Designing a minibinder against a phage gp6-like head-tail connector protein

This site on a phage gp6-like head-tail connector protein poses a problem of mixed chemistry. Its helices place charged side chains beside nonpolar ones, so a binder must cover greasy surface without stranding charges away from water. The starting design is an 84-residue minibinder that meets the site with two helices, three strands and a loop.

Target sequence: MTIDELKAAAKLRARKMSTDELDDDVFRYVDFVLADLKRIGVAEEYLQSPEDPLIIEAVLTYVRANYSIDGNHERLMNSYNMILTKIKGGEYRSTQL

Starting design: SNLSFEEKLELGQELSEEELSEEVGKDIVSAYVMPTDNGYQAAVTVEDEDGNMSFESVDVPLSDNVTLEELRDAVIKELYKKLN

Co-folded model of the target and the binder:
């Protein structure tokens, strides 16, 4: 999917969890997670057009955690940290010959 | 007429973690059902009895024009197989 499609998915998730629409904040959270993934060594090819479910899950879980009204913030943040650990240990770096 | 990407997103958002948890028999903390080229992809995080989180994903092959009931049944079937 494209980054715009990922942002649309995040926005729908935020609306479902909150009565307030804060598009700029939602998009900032998406950008934050993508930057954090880049920082831990994820190759740009996985971030330009996210297709991997673990990458997508990281983004959407972080967004949901920051807009959760059901008291699940800590559970969702624990899930996010687990997802980051799996990504860091996975095969998401640039291919080198 | 086929559903748009946004209509497919909205359809996947109708599946609740509570309902999926009951049918699958696992404590699903989050579920994302996202459209793909060949149907949908369901990705879940699950909390076990000890509080440990795990991640699983499954492909859910479906045609372009499914009802919510068809999507729900297919997602539950694939998740049940993966998690059990």
């Amino acid at each position: 999917m494209t980054i715009d499609e990922l942002k649309a998915a995040a926005k729908l998730r935020a609306r479902k969890m909150s009565t307030d629409e804060l598009d700029d904040d939602v998009f900032r959270y998406v950008d934050f997670v993508l930057a954090d993934l880049k920082r831990i060594g994820v190759a740009e090819e996985y971030l330009q057009s996210p297709e991997d479910p673990l990458i997508i899950e990281a983004v959407l879980t972080y967004v949901r955690a920051n807009y959760s009204i059901d008291g699940n913030h800590e559970r969702l943040m624990n899930s996010y940290n687990m997802i980051l650990t799996k990504i860091k240990g996975g095969e998401y770096r640039s291919t080198q010959l | 007429s086929n559903l748009s990407f946004e209509e497919k997103l909205e359809l996947g958002q109708e599946l609740s973690e509570e309902e999926l948890s009951e049918e699958v028999g696992k404590d699903i903390v989050s579920a994302y059902v996202m459209p793909t080229d060949n149907g949908y992809q369901a990705a879940v995080t699950v909390e076990d009895e000890d509080g440990n989180m795990s991640f699983e994903s499954v492909d859910v092959p479906l045609s372009d024009n499914v009802t919510l009931e068809e999507l729900r049944d297919a997602v539950i079937k694939e998740l049940y197989k993966k998690l059990n």

All structures and outcomes here are computed predictions, untested by experiment. Each candidate mutates the binder and is compared with the working design, the best so far.

Candidate 1. What is the predicted verdict on Asp27→Ala?

Result: Detrimental. This loop aspartate forms a salt bridge with target Arg75, whereas the small, neutral alanine makes no lasting contact. Binder Met53 also loses touch with that arginine.

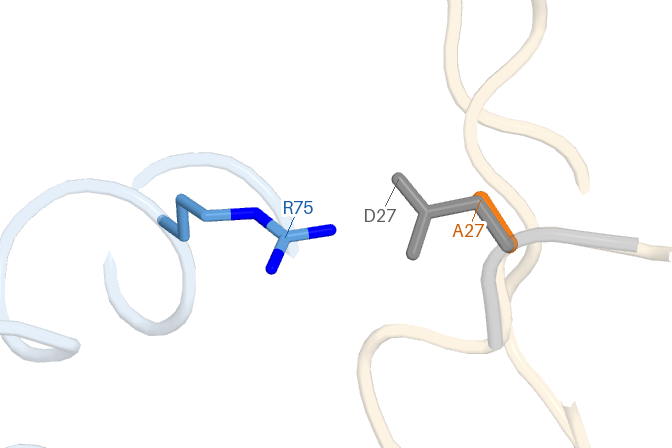
Asp27→Ala beside target Arg75, with the old side chain gray, the new one orange and the target blue. In every panel, a dashed line is a polar contact in that particular model; the text follows the consensus of the predictions, so the two can differ.

Candidate 2. Is the Gln13→Asp/Ser30→Asp variant expected to bind more tightly than the working design?

Result: Yes, more tightly in the model, and it becomes the working design. In the first helix, Asp13 trades hydrogen bonds with target Arg13 and Lys16 for a salt bridge to Lys16 and contact with Leu12. On the first strand, Asp30 gives up a hydrogen bond to target Glu57 but pairs with Arg13 and Arg64, hydrogen-bonds to Thr61 and touches Leu76. The new charge pairs probably outweigh repulsion from nearby Glu57, though neither mutation can be credited alone.

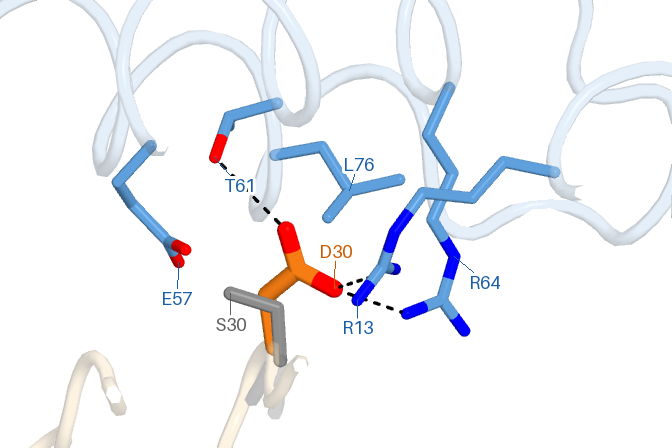
Ser30→Asp among target Arg13, Glu57, Thr61, Arg64 and Leu76.

Candidate 3. Is the Glu17→Tyr variant predicted to bind more strongly?

Result: No, it is predicted to bind more weakly. Glu17, in the second helix, forms a salt bridge with target Arg64. Tyrosine rests against that arginine and hydrogen-bonds to target Asn72, apparently too little to replace the charge pair.

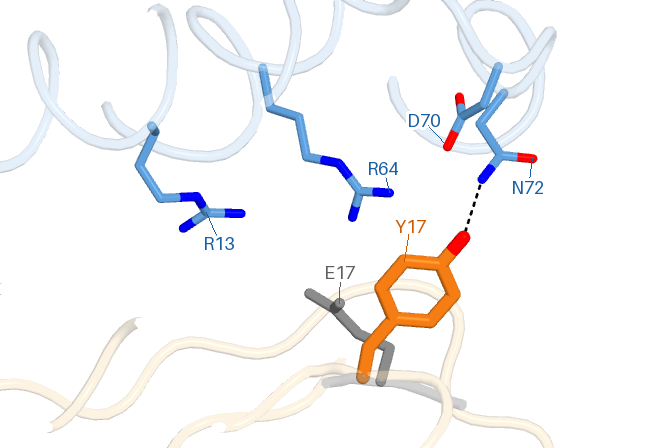
Glu17→Tyr with target Arg13, Arg64, Asp70 and Asn72.

Candidate 4. Does Leu9→Phe/Asp30→Glu do anything to predicted binding?

Result: Yes, it weakens it. In the first helix, Phe9 touches target Ala9 and Leu12 instead of Ala8 and Ala9. Glu30 keeps both salt bridges but loses target Thr61 and Leu76. The longer acid may fit less well, but the phenylalanine could also be responsible.

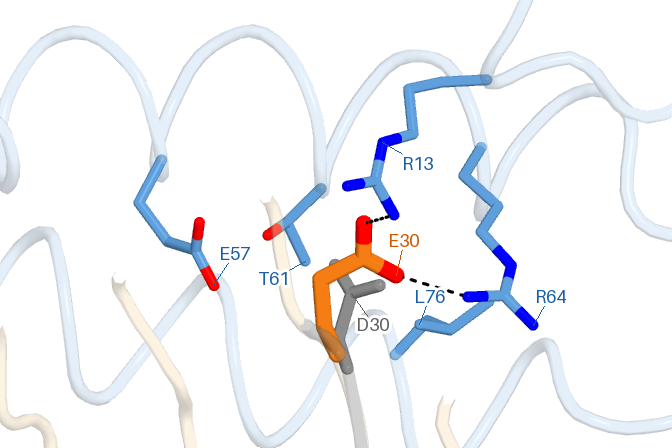
Asp30→Glu among target Arg13, Glu57, Thr61, Arg64 and Leu76.

Candidate 5. True or false: Thr45→Ile strengthens predicted binding.

Result: True, and Ile45 joins the working design. This second-strand position loses its hydrogen bond to target Ser79, still lies against Ser79, Met82 and Ile83, and now reaches Glu57. Isoleucine keeps threonine's strand-friendly branching and probably suits the nonpolar neighbors better.

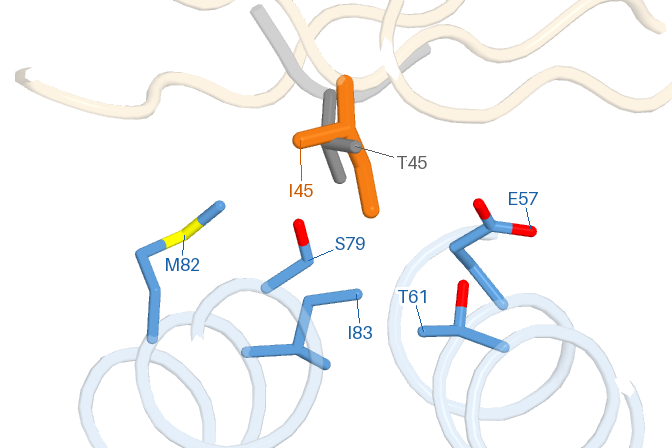
Thr45→Ile with target Glu57, Ser79, Met82 and Ile83.

Candidate 6. Is computed binding increased, decreased or unchanged by Phe5→Trp?

Result: About unchanged, so Phe5 stays. In the first helix, the larger ring keeps contact with target Glu5 and adds Ala8, while binder Asp13 loses its hold on target Lys16.

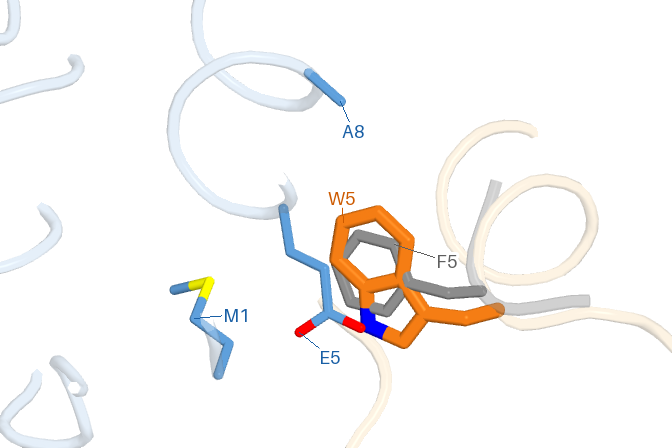
Phe5→Trp beside target Met1, Glu5 and Ala8.

Candidate 7. What is the predicted verdict on Phe5→Lys?

Result: Strongly detrimental. A salt bridge to target Glu5 replaces the ring's contact with it. Binder Asp13 again lets go of target Lys16, but that also happens with tryptophan, so losing the aromatic surface is the likelier cause.

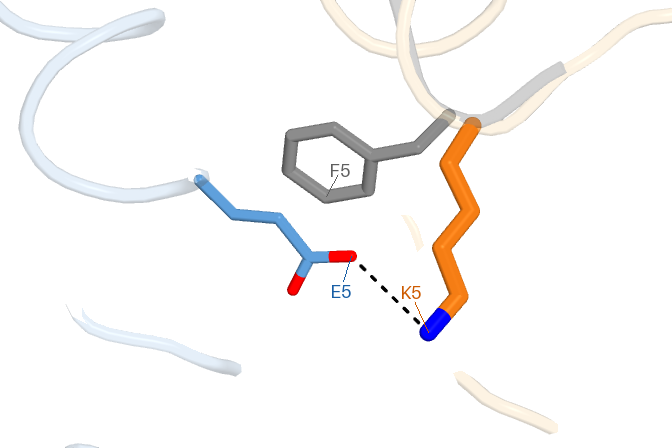
Phe5→Lys beside target Glu5.

Candidate 8. Is the Phe55→Asn variant expected to bind more tightly than the working design?

Result: No, far less tightly in the model. From the third strand, Phe55 spans target Pro53, Leu54, Glu57, Met82, Ile83 and Lys86. Asparagine keeps only Lys86, with a hydrogen bond, and probably leaves a largely nonpolar patch uncovered.

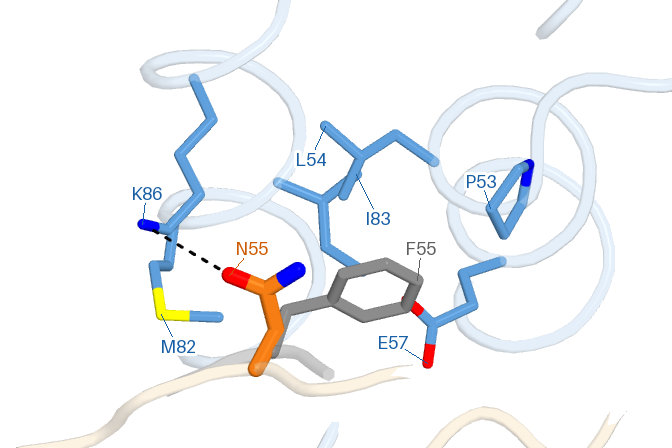
Phe55→Asn among target Pro53, Leu54, Glu57, Met82, Ile83 and Lys86.

Candidate 9. Is the Gln41→Ile/Ile45→Met variant predicted to bind more strongly?

Result: No, predicted binding is much weaker. On the second strand, position 41 touches target Pro53 either way, but Met45 retains only target Ile83, losing Glu57, Ser79 and Met82. This suggests that shape matters as well as greasiness, although the two mutations are not separated.

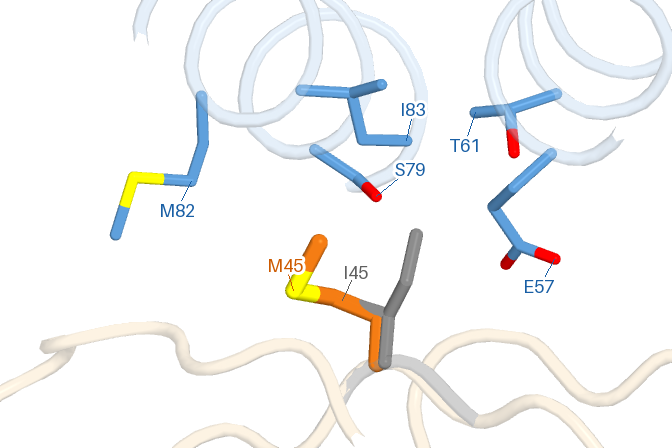
Ile45→Met with target Glu57, Ser79, Met82 and Ile83.

Candidate 10. Does Val29→Arg affect modelled binding at all?

Result: Yes, it weakens it. Val29, on the first strand, lies against target Arg75, which the new arginine only grazes, perhaps because like charges repel. Binder Asp27 loses its bridge to that residue, and binder Asp30 swaps target Arg13 for Arg75.

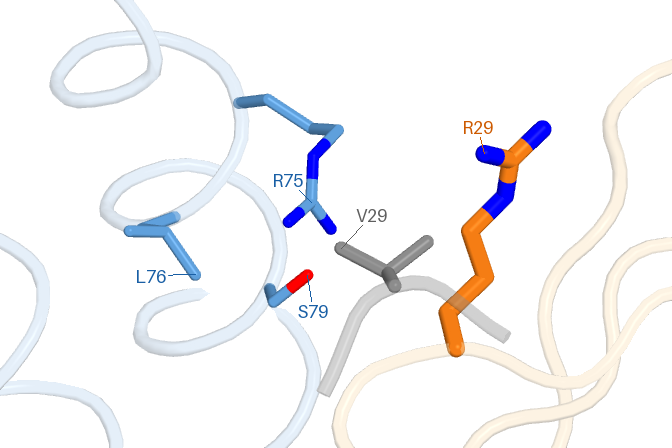
Val29→Arg near target Arg75, Leu76 and Ser79.

Candidate 11. True or false: Leu9→Asp strengthens predicted binding.

Result: False; predicted binding gets much weaker. Leucine covers target Ala8, Ala9 and Leu12. Aspartate abandons that nonpolar surface for a salt bridge to target Arg13, which in turn loses its bonds to binder Asp30 and Ala31. The new pair seems to cost more than it brings.

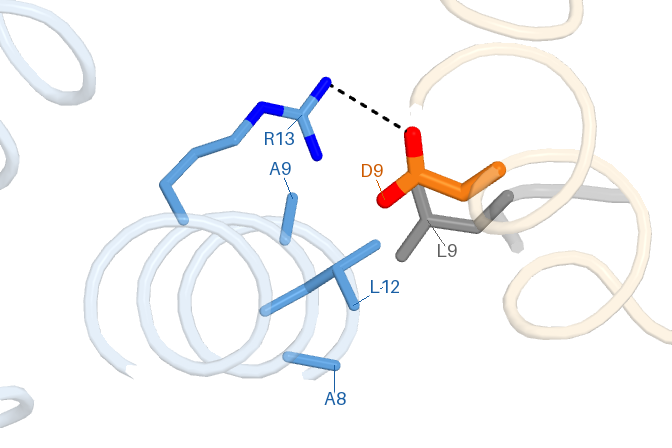
Leu9→Asp with target Ala8, Ala9, Leu12 and Arg13.

Candidate 12. Is computed binding increased, decreased or unchanged by Asp27→Trp?

Result: Essentially unchanged, and Asp27 stays. Tryptophan loses the salt bridge and only brushes target Arg75. The bridge therefore seems dispensable, and the contacts do not explain why alanine fares worse.

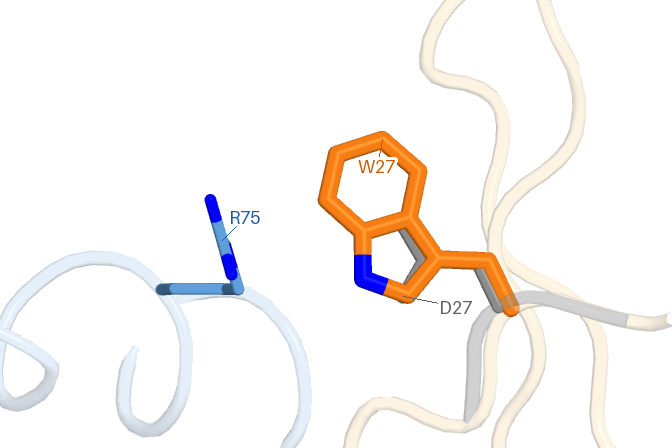
Asp27→Trp beside target Arg75.

Candidate 13. What is the predicted verdict on Glu47→Asp?

Result: Neutral, and Glu47 stays. Both acids reach from the second strand to form a salt bridge with target Arg75, so the difference in length appears to matter little.

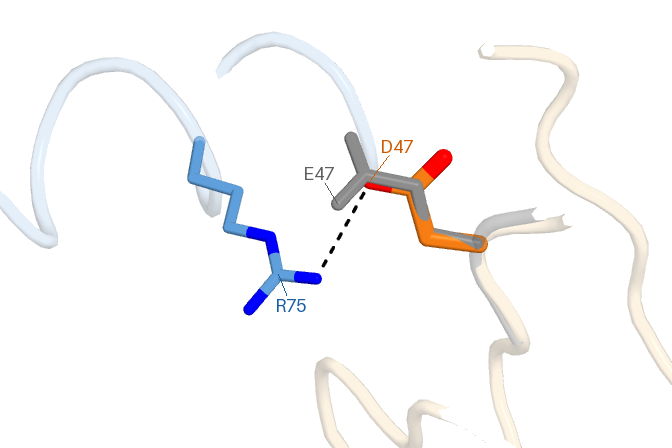
Glu47→Asp beside target Arg75.

Candidate 14. Is the Met34→Ile/Gln41→Val variant expected to bind more tightly than the working design?

Result: No, much less tightly in the model. Met34, on the first strand, nestles against target Met1 and Ala9, while isoleucine merely skims Met1 and Leu60. Val41 still meets target Pro53, and binder Asp13 loses its bridge to target Lys16. Methionine's reach may matter, but both candidates that replace Gln41 fare badly, so either position could be responsible.

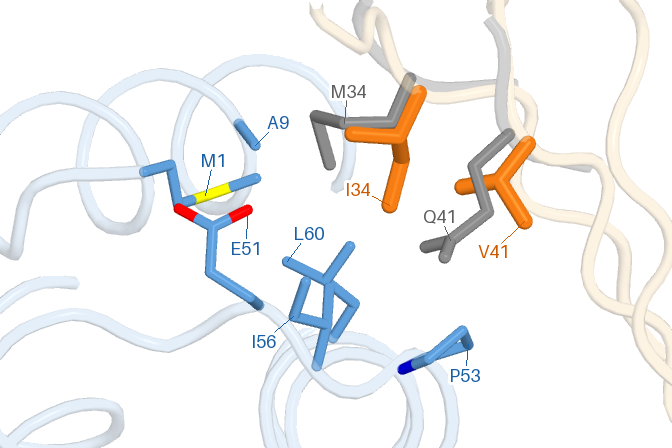
Met34→Ile/Gln41→Val with target Met1, Ala9, Pro53 and Leu60.

Candidate 15. Is the Phe55→His variant predicted to bind more strongly?

Result: No, it is predicted to bind far more weakly. Histidine keeps target Pro53, Leu54 and Glu57, hydrogen-bonding to the last, but loses Met82, Ile83 and Lys86. A smaller, more polar ring apparently cannot span the patch.

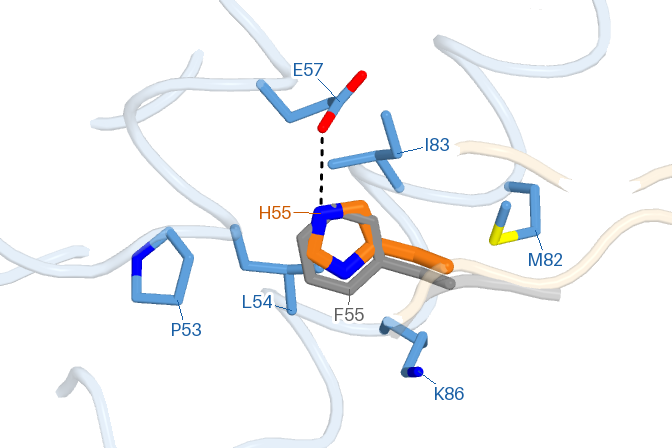
Phe55→His among target Pro53, Leu54, Glu57, Met82, Ile83 and Lys86.

Candidate 16. Does Val29→Ile/Tyr32→Phe do anything to predicted binding?

Result: Yes, it weakens it. Ile29 still touches target Arg75. On the same strand, Phe32 keeps target Ile56 and Leu60 but exchanges Glu57 for Ala9, and binder Ile45 loses target Ile83. Tyrosine's hydroxyl may help position the ring, though it is not tested alone.

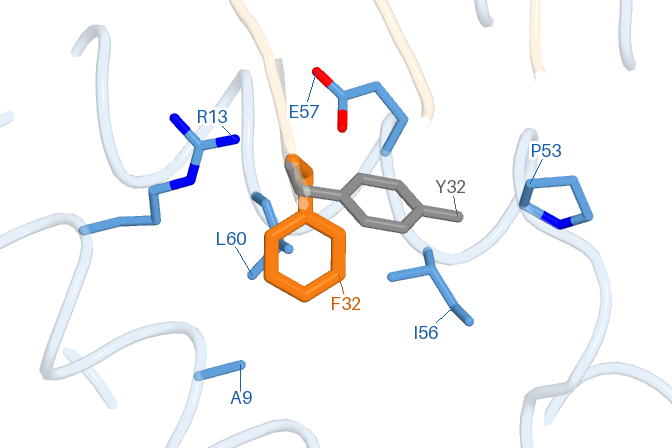
Tyr32→Phe with target Ala9, Ile56, Glu57 and Leu60.

Candidate 17. True or false: Ala31→Gly strengthens predicted binding.

Result: True, and Gly31 joins the working design. This first-strand position keeps its backbone hydrogen bond to target Arg13. Binder Asp30 gains packing against target Thr61, and binder Met53 against target Asn78 and Ser79, while binder Asp13 loses some contact with target Lys16. Removing the methyl group may let the strand settle, but the residue's own contacts do not explain the gain.

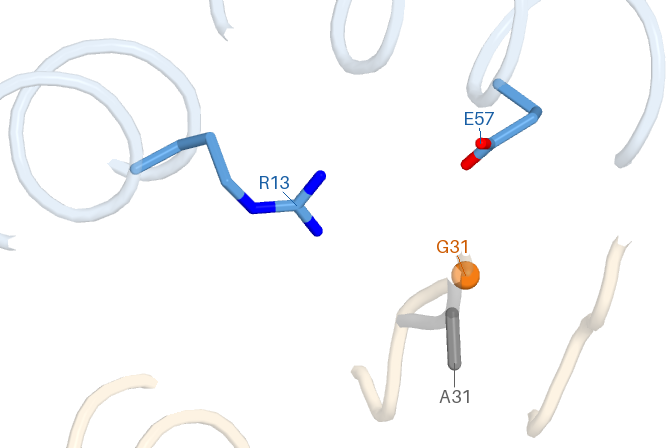
Ala31→Gly near target Arg13 and Glu57.

The best design overall carries Gln13→Asp/Ser30→Asp/Ala31→Gly/Thr45→Ile. It is predicted to bind far better than the starting design, and its interface is modelled with confidence.

Final design: SNLSFEEKLELGDELSEEELSEEVGKDIVDGYVMPTDNGYQAAVIVEDEDGNMSFESVDVPLSDNVTLEELRDAVIKELYKKLN

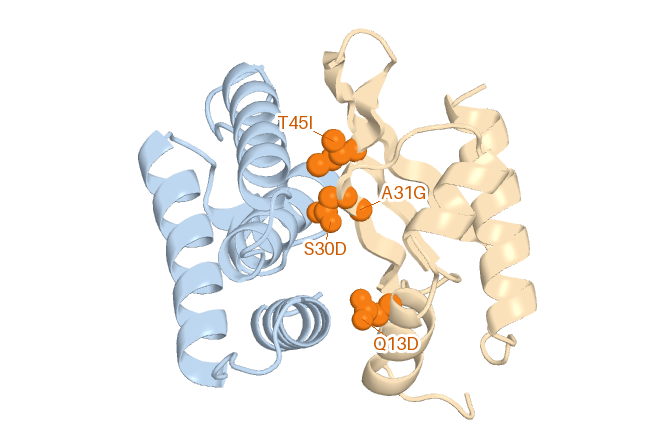
The final complex, with the target pale blue, the binder pale orange and the side chains that differ from the start as orange spheres.

The predictions favor a binder that keeps this target's nonpolar surfaces covered. That means phenylalanine at binder position 55 and isoleucine at 45 over target Met82 and Ile83, leucine at 9 against target Ala8, Ala9 and Leu12, and an aromatic ring at 5. They also favor acids facing the target's basic residues: aspartates at binder positions 13 and 30, introduced together, glutamate at 17, and either acid at 47. Glycine is preferred to alanine at 31. Binder Tyr32, Met34 and Gln41 are worth keeping, though that evidence comes only from paired mutations.

The predictions disfavor smaller polar residues at binder position 55, arginine at 29, alanine at 27, and giving up a well-packed nonpolar side chain at 5 or 9 for a new salt bridge.